# Design review: minibinder variants against HPr

The target was the bacterial phosphocarrier protein HPr.

Target sequence: MVKKLVKVNLKTGLHARPAALFVQEANKFSCDISIEKDEKVVNAKSIMGIMSLAINSGSEIYIITDGVDEEQAAERLAELVSQED

Starting binder sequence: SPETEGFMDREFEDFKKHVKGLKGAELMIAKFKEKYAEVMKLPESEKQLAFLEKMVDLVEELKAINQ

Predicted structure:
Amino acid sequence: MVKKLVKVNLKTGLHARPAALFVQEANKFSCDISIEKDEKVVNAKSIMGIMSLAINSGSEIYIITDGVDEEQAAERLAELVSQED
Amino acid sequence: SPETEGFMDREFEDFKKHVKGLKGAELMIAKFKEKYAEVMKLPESEKQLAFLEKMVDLVEELKAINQ
């Protein structure tokens, strides 16, 4: 299991197209993937889950991965949200 | 494909749970079904992302209705 703290640097946060791209990317991995924000934990492979957290730019979130590709998933998803666009 | 349909069906069940009891729930469910049908007409490689983008739009509309 990996639990990685990241700051969301995307100008829009995880809303609109960035949220769709994030969920699409998460679905490429076989491990379980969750996002935690403000003590709420949601399934990162679900668009309803991600949208429910209302993740704005500058938010700090945990990316939580558990499975065979857990390290690759955590690294890739952290990269996606930490980019400045 | 069965995998894409399985994914979209799971999102539909989650969507139905989220809209239950909210203003506009029946309208939003009807719009979901319309978007589902639109996505099924696309090439297989485009279905997942197109579906996710349409879901984002529906969630934003639902939020606006229930402000």

All structures and outcomes described here were predicted, and none was measured.

## Trial 1

The binder mutations Q48->R + V56->I decreased predicted affinity relative to the starting design, which remained the reference. On binder helix 3, I56 kept valine's contacts with target A16, I47 and M51 and added A20. R48 grazed target Q24 but lost glutamine's faint contact with N27. These small shifts did not explain the decrease.

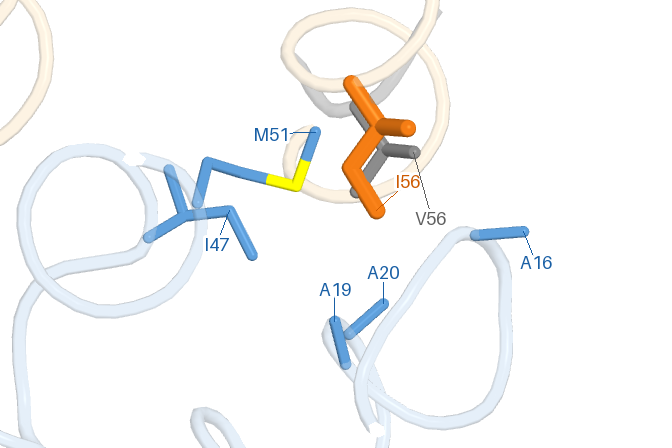
V56->I near target A16, A20, I47 and M51, with the old side chain gray, the new one orange and target residues blue. The close-ups each come from a single predicted structure, whose polar contacts are dashed; the text follows the consensus of the predictions, so the two can differ.

## Trial 2

With Q48->S + L52->N, predicted affinity decreased sharply. L52, on helix 3, had rested against target A20, V23, Q24 and I47, which asparagine only skimmed, and S48 made no lasting contact. A polar side chain probably suited this largely hydrophobic patch poorly, despite a new hydrogen bond from binder E11 to target S46.

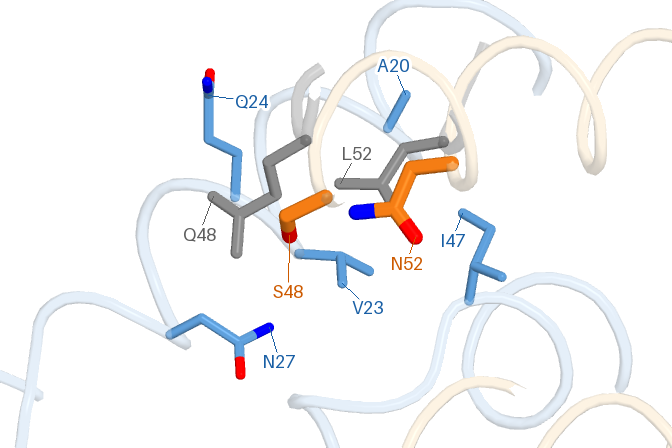
L52->N + Q48->S beside target A20, V23, Q24, N27 and I47.

## Trial 3

E53->L + M55->I increased predicted affinity, and both helix 3 mutations entered the reference. Position 53 traded a salt bridge with target R17 for packing against R17 and A20, while I55 kept target I47 but lost M48. Covering alanine and the arginine's aliphatic stem may have been worth more than the charge pair, though neither mutation was tested alone.

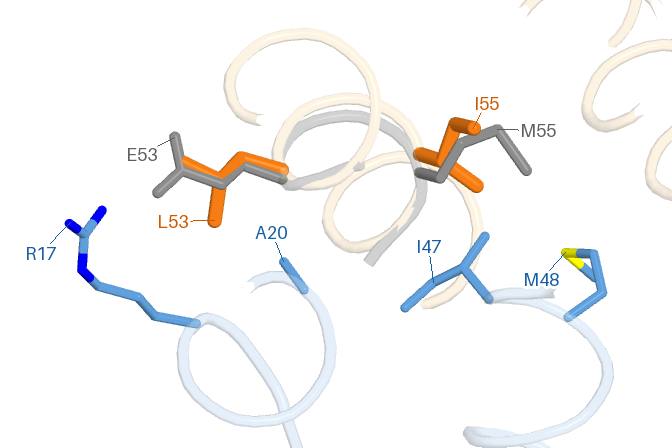
E53->L + M55->I with target R17, A20, I47 and M48.

## Trial 4

On helix 1, F7->W + E11->L decreased predicted affinity. E11 had lain against target S46 and I47 and hydrogen-bonded to the I47 backbone. Leucine, whose side chain cannot form that bond, held no steady contact. W7 also met target N27 more loosely than phenylalanine had, so either loss could have mattered.

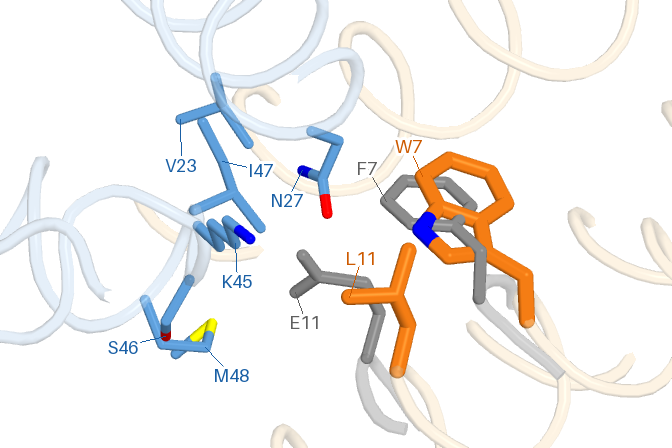
E11->L + F7->W near target N27, S46 and I47.

## Trial 5

L49->V + L52->A brought a large decrease in predicted affinity. On helix 3, V49 still reached target A20, L21 and Q24, but A52 kept only A20 and I47, losing V23 and Q24. Binder F7 shifted from target N27 to V23. The smaller side chains probably left this patch underfilled.

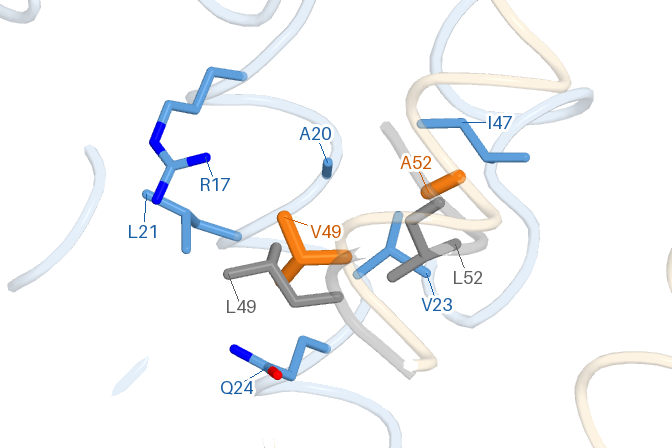
L49->V + L52->A against target A20, L21, V23, Q24 and I47.

## Trial 6

For L49->V + L52->F, predicted affinity decreased steeply. F52 touched the same target residues as leucine, yet V49 lost target A20 and L21, retaining only Q24. Binder E11 gained a hydrogen bond to target S46. Since V49 had kept its contacts alongside A52, the bulky ring may have displaced this part of the helix.

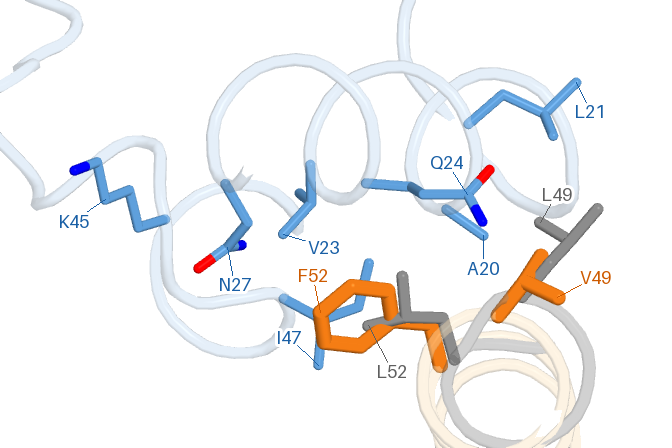
L52->F + L49->V among target A20, L21, V23, Q24 and I47.

## Trial 7

H18->N + V56->F greatly decreased predicted affinity. N18, on helix 1, preserved the contact with target M48. F56 kept target A16 and M51 but exchanged I47 for H15, and binder L49 lost target Q24. The ring may have fitted poorly beside target I47, although a cost from N18 could not be excluded.

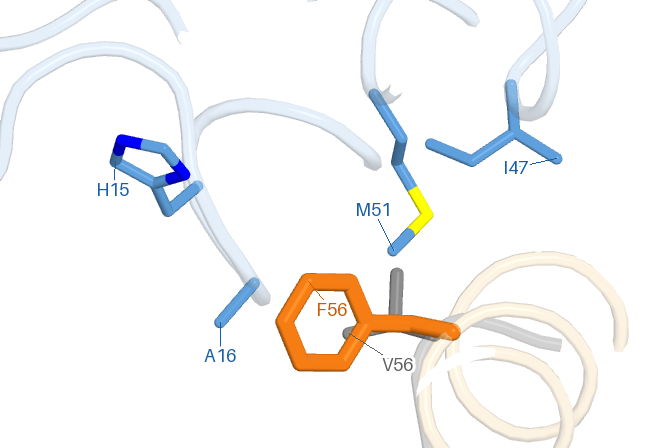
V56->F with target H15, A16, I47 and M51.

## Trial 8

With K54->D + V59->A on helix 3, predicted affinity increased, and this variant became the reference. Position 54 had no stable target contact in either form, while A59 touched target M48 and M51 as valine had. Binder I55 gained target M48 as binder D14 lost it. Alanine perhaps let the helix settle closer, but the charge reversal could also have contributed.

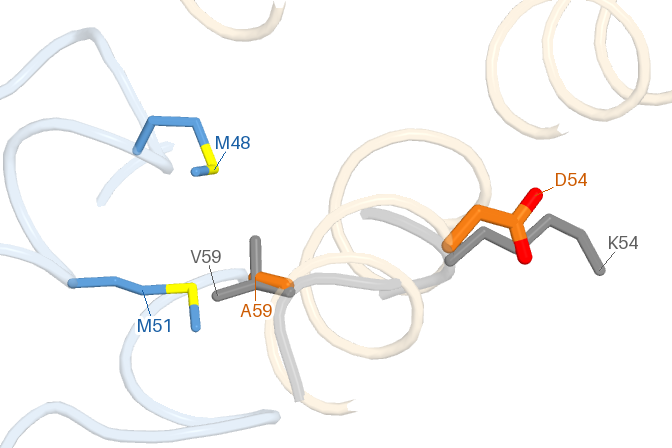
V59->A + K54->D, shown with target M48 and M51.

## Trial 9

L52->W + L53->Q caused a large decrease in predicted affinity. W52 retained target A20 but lost V23, Q24 and I47, and Q53 gave up leucine's contacts with target R17 and A20. Tryptophan was probably too large for the site, and glutamine may have compounded the loss of nonpolar packing.

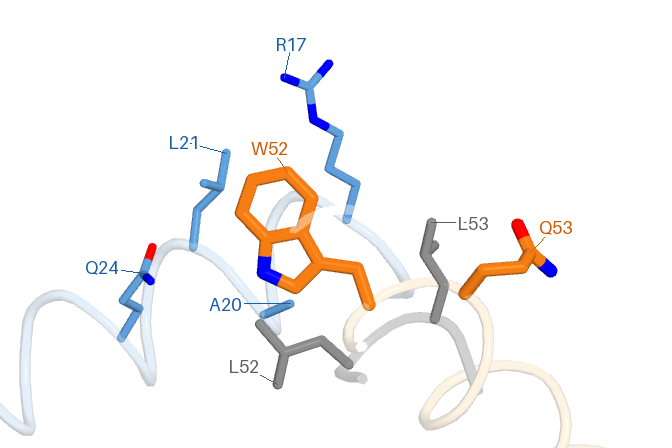
L52->W + L53->Q near target R17, A20, L21 and Q24, with the old binder overlaid on the new pose.

## Trial 10

After D14->N + Q48->S, predicted affinity decreased. N14, on helix 1, kept aspartate's hydrogen bond to target S46, and S48 replaced a glancing contact with target Q24 by a hydrogen bond. Binder E11 also gained packing and a hydrogen bond with target S46. These apparent gains left the outcome unexplained.

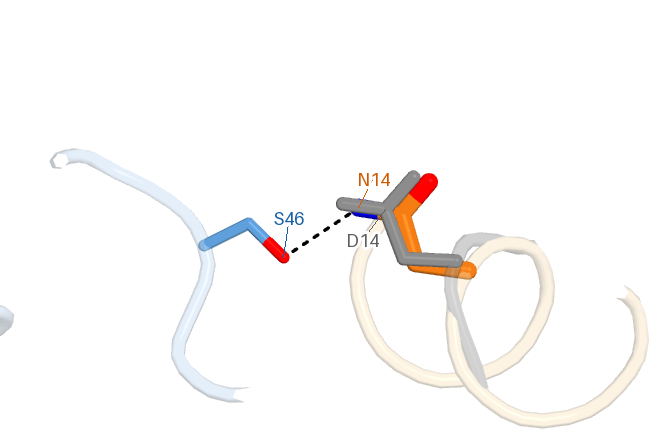
D14->N beside target S46.

## Trial 11

L49->E + L52->M decreased predicted affinity sharply. E49 left target A20, L21 and Q24 for a salt bridge with R17. Meanwhile, M52 lost target I47, and binder L53 lost target A20. The new charge pair apparently could not make up for the lost hydrophobic contact.

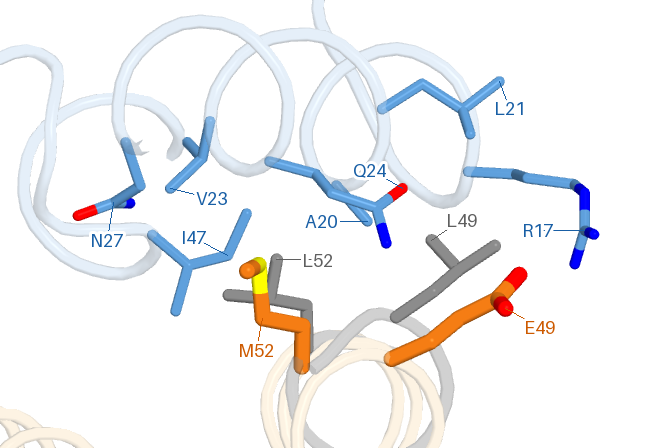
L52->M + L49->E around target R17, A20, L21, Q24 and I47.

## Trial 12

F7->Q + E11->Q left predicted affinity about the same, and the reference was retained. Q7 lay against target N27 as phenylalanine had. Q11 kept the hydrogen bond to the target's I47 backbone and added one to the K45 backbone. Neither the ring at 7 nor the charge at 11 seemed essential.

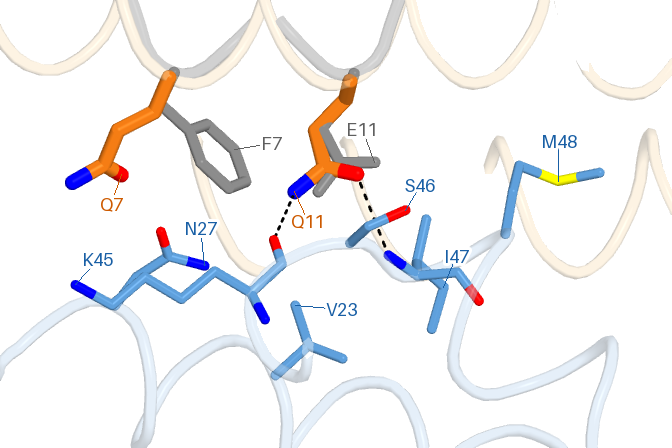
E11->Q + F7->Q near target N27, K45 and I47.

## Trial 13

F32->L + V56->E increased predicted affinity, and the pair was carried into the reference. E56 preserved valine's packing with target A16, I47 and M51 and added a hydrogen bond to the A16 backbone, while binder E60 gained target M51. Glutamate plausibly supplied both a nonpolar stem and an acceptor for a backbone amide. Position 32, on helix 2, made no steady target contact before or after, but an indirect effect remained possible.

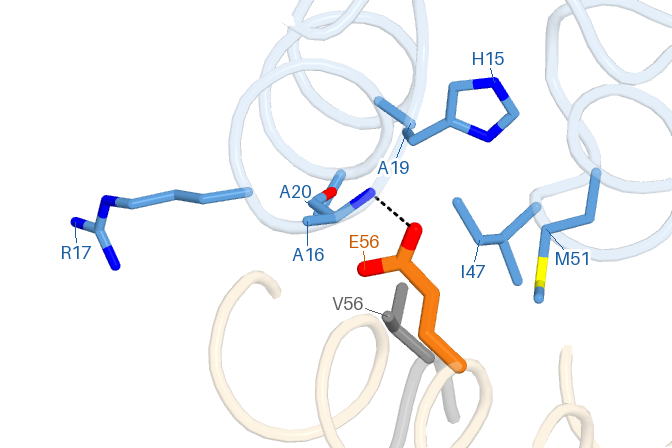
V56->E among target H15, A16, R17, I47 and M51.

## Trial 14

With E11->D + E56->I, predicted affinity was essentially unchanged, so the reference stood. The shorter D11 lost the bond to the target's I47 backbone and only brushed K45. I56 lost the bond to target A16 but added contact with A20, and binder D14 regained target M48. Added packing may have offset the missing hydrogen bonds.

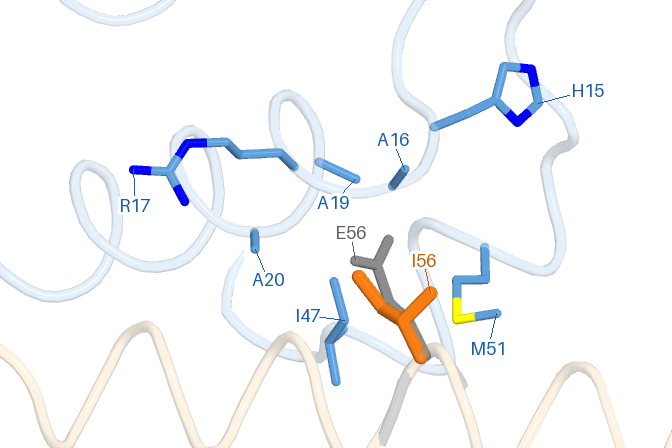
E56->I beside target A16, A20, I47 and M51.

## Trial 15

F7->W + D14->E led to a decrease in predicted affinity. W7 loosened the contact with target N27 and just reached K45. E14 lost aspartate's hydrogen bond to target S46, merely skimming S46 and M48. Both larger side chains may have fitted less well, but their effects were not separated.

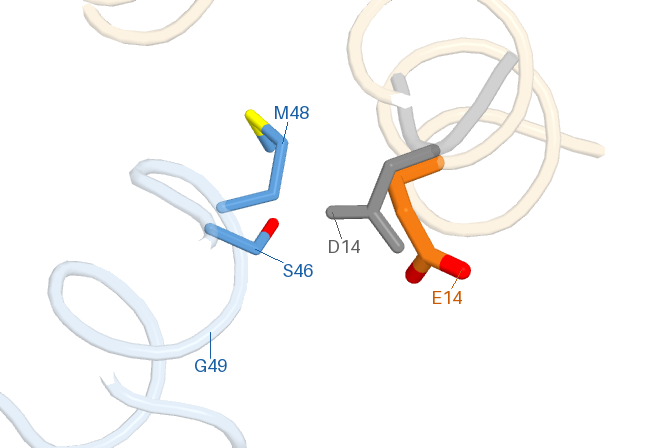
D14->E with target S46, M48 and G49.

## Trial 16

Under L52->F + E56->K, predicted affinity decreased greatly. F52 exchanged target Q24 for A19, while K56 lost target I47 and the A16 backbone bond. Binder L49 and L53 both lost target A20, and L49 also lost L21. As in trial 6, phenylalanine seemed to disturb its neighbours, and lysine may have been unwelcome near target R17.

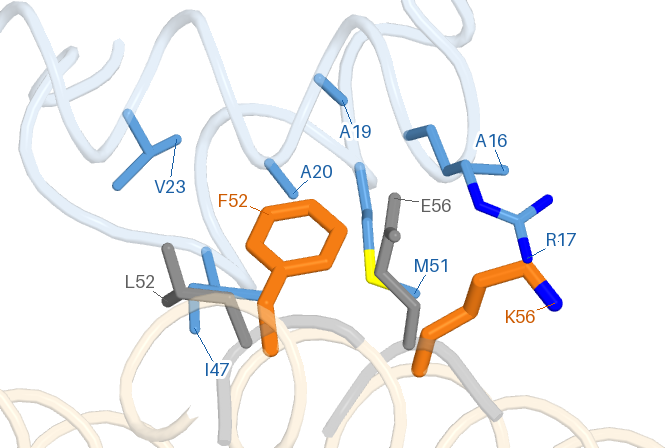
L52->F + E56->K near target A16, R17, A19, A20 and I47.

## Trial 17

R10->T + L53->M made little difference to predicted affinity and was not adopted. On helix 1, T10 dropped arginine's marginal contact with target N27. M53 stayed against target R17 but lost A20, suggesting some tolerance for another hydrophobic side chain there.

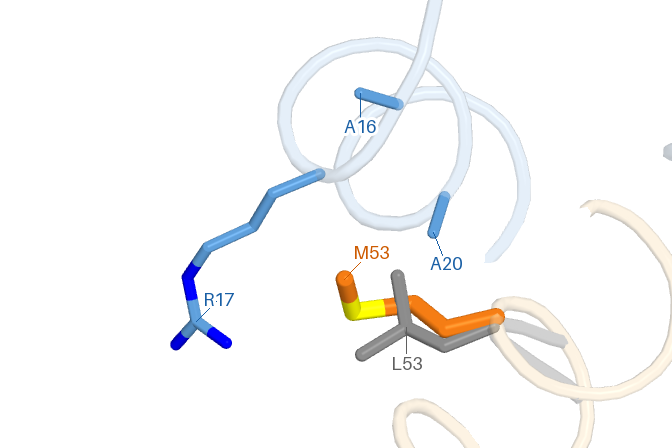
L53->M beside target A16, R17 and A20.

## Trial 18

With E11->H + H18->Y, predicted affinity held roughly level, and the reference was kept. H11 replaced the bond to the target's I47 backbone with faint contacts to V23, N27, K45 and I47. Y18 kept target M48 and extended to G49, which possibly compensated.

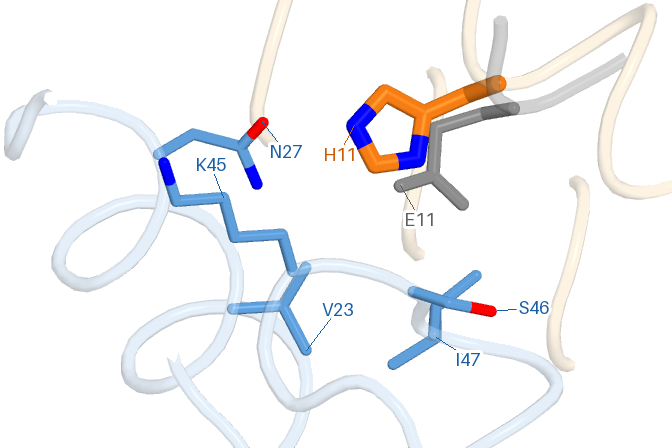
E11->H among target V23, N27, K45 and I47.

## Trial 19

D14->E + F15->N decreased predicted affinity steeply. In the reference, D14 had hydrogen-bonded to target S46, and F15, also on helix 1, had leaned on target M48. The variant could not be placed reliably on HPr, so its contacts were unknown. Removing the ring may have weakened the interface or the binder's own core.

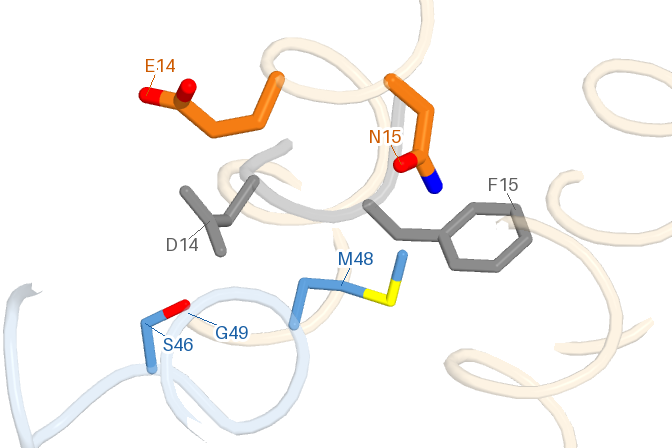
D14->E + F15->N near target S46, M48 and G49, with the variant overlaid on the reference pose.

## The best design

The reference from trial 13 ranked best overall, with a confidently modelled interface and a large increase in predicted affinity over the start. It carried F32->L + E53->L + K54->D + M55->I + V56->E + V59->A.

Final binder sequence: SPETEGFMDREFEDFKKHVKGLKGAELMIAKLKEKYAEVMKLPESEKQLAFLLDIEDLAEELKAINQ

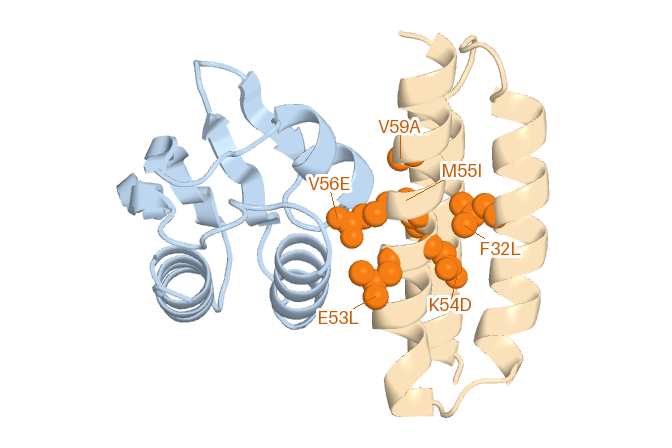
The final complex, with HPr pale blue, the binder pale orange and side chains that differ from the start as orange spheres.

## What HPr wants from a binder

The predictions favored a closely fitted hydrophobic face on binder helix 3, although mutations always came in pairs, so preferences at single positions remained inferences. The clearest was L52, set against target A20, V23, Q24 and I47. Every variant that replaced it, whether with a small, polar, flexible or aromatic residue, fared far worse. Beside it, the favored residues were L49 against target A20 and L21, and leucine or methionine at 53 against target R17.

Further along, the predictions favored I55 and a small A59 over the target patch of I47, M48 and M51, with binder E60 also meeting target M51. Position 56 suited a side chain spanning target A16, I47 and M51. Glutamate did so while bonding to the backbone, and isoleucine was comparable in one pairing.

On helix 1, the favored arrangement placed F15 and H18 against target M48, with D14 hydrogen-bonded to target S46. Tyrosine was tolerated at 18, glutamine at 7, and several polar residues at 11.

The predictions argued against trading packing at 49 or 53 for a salt bridge to target R17. They also disfavored variants carrying W7, L11, E14, N15, F56 or K56, and extra hydrogen bonds alone did not ensure an increase in predicted affinity.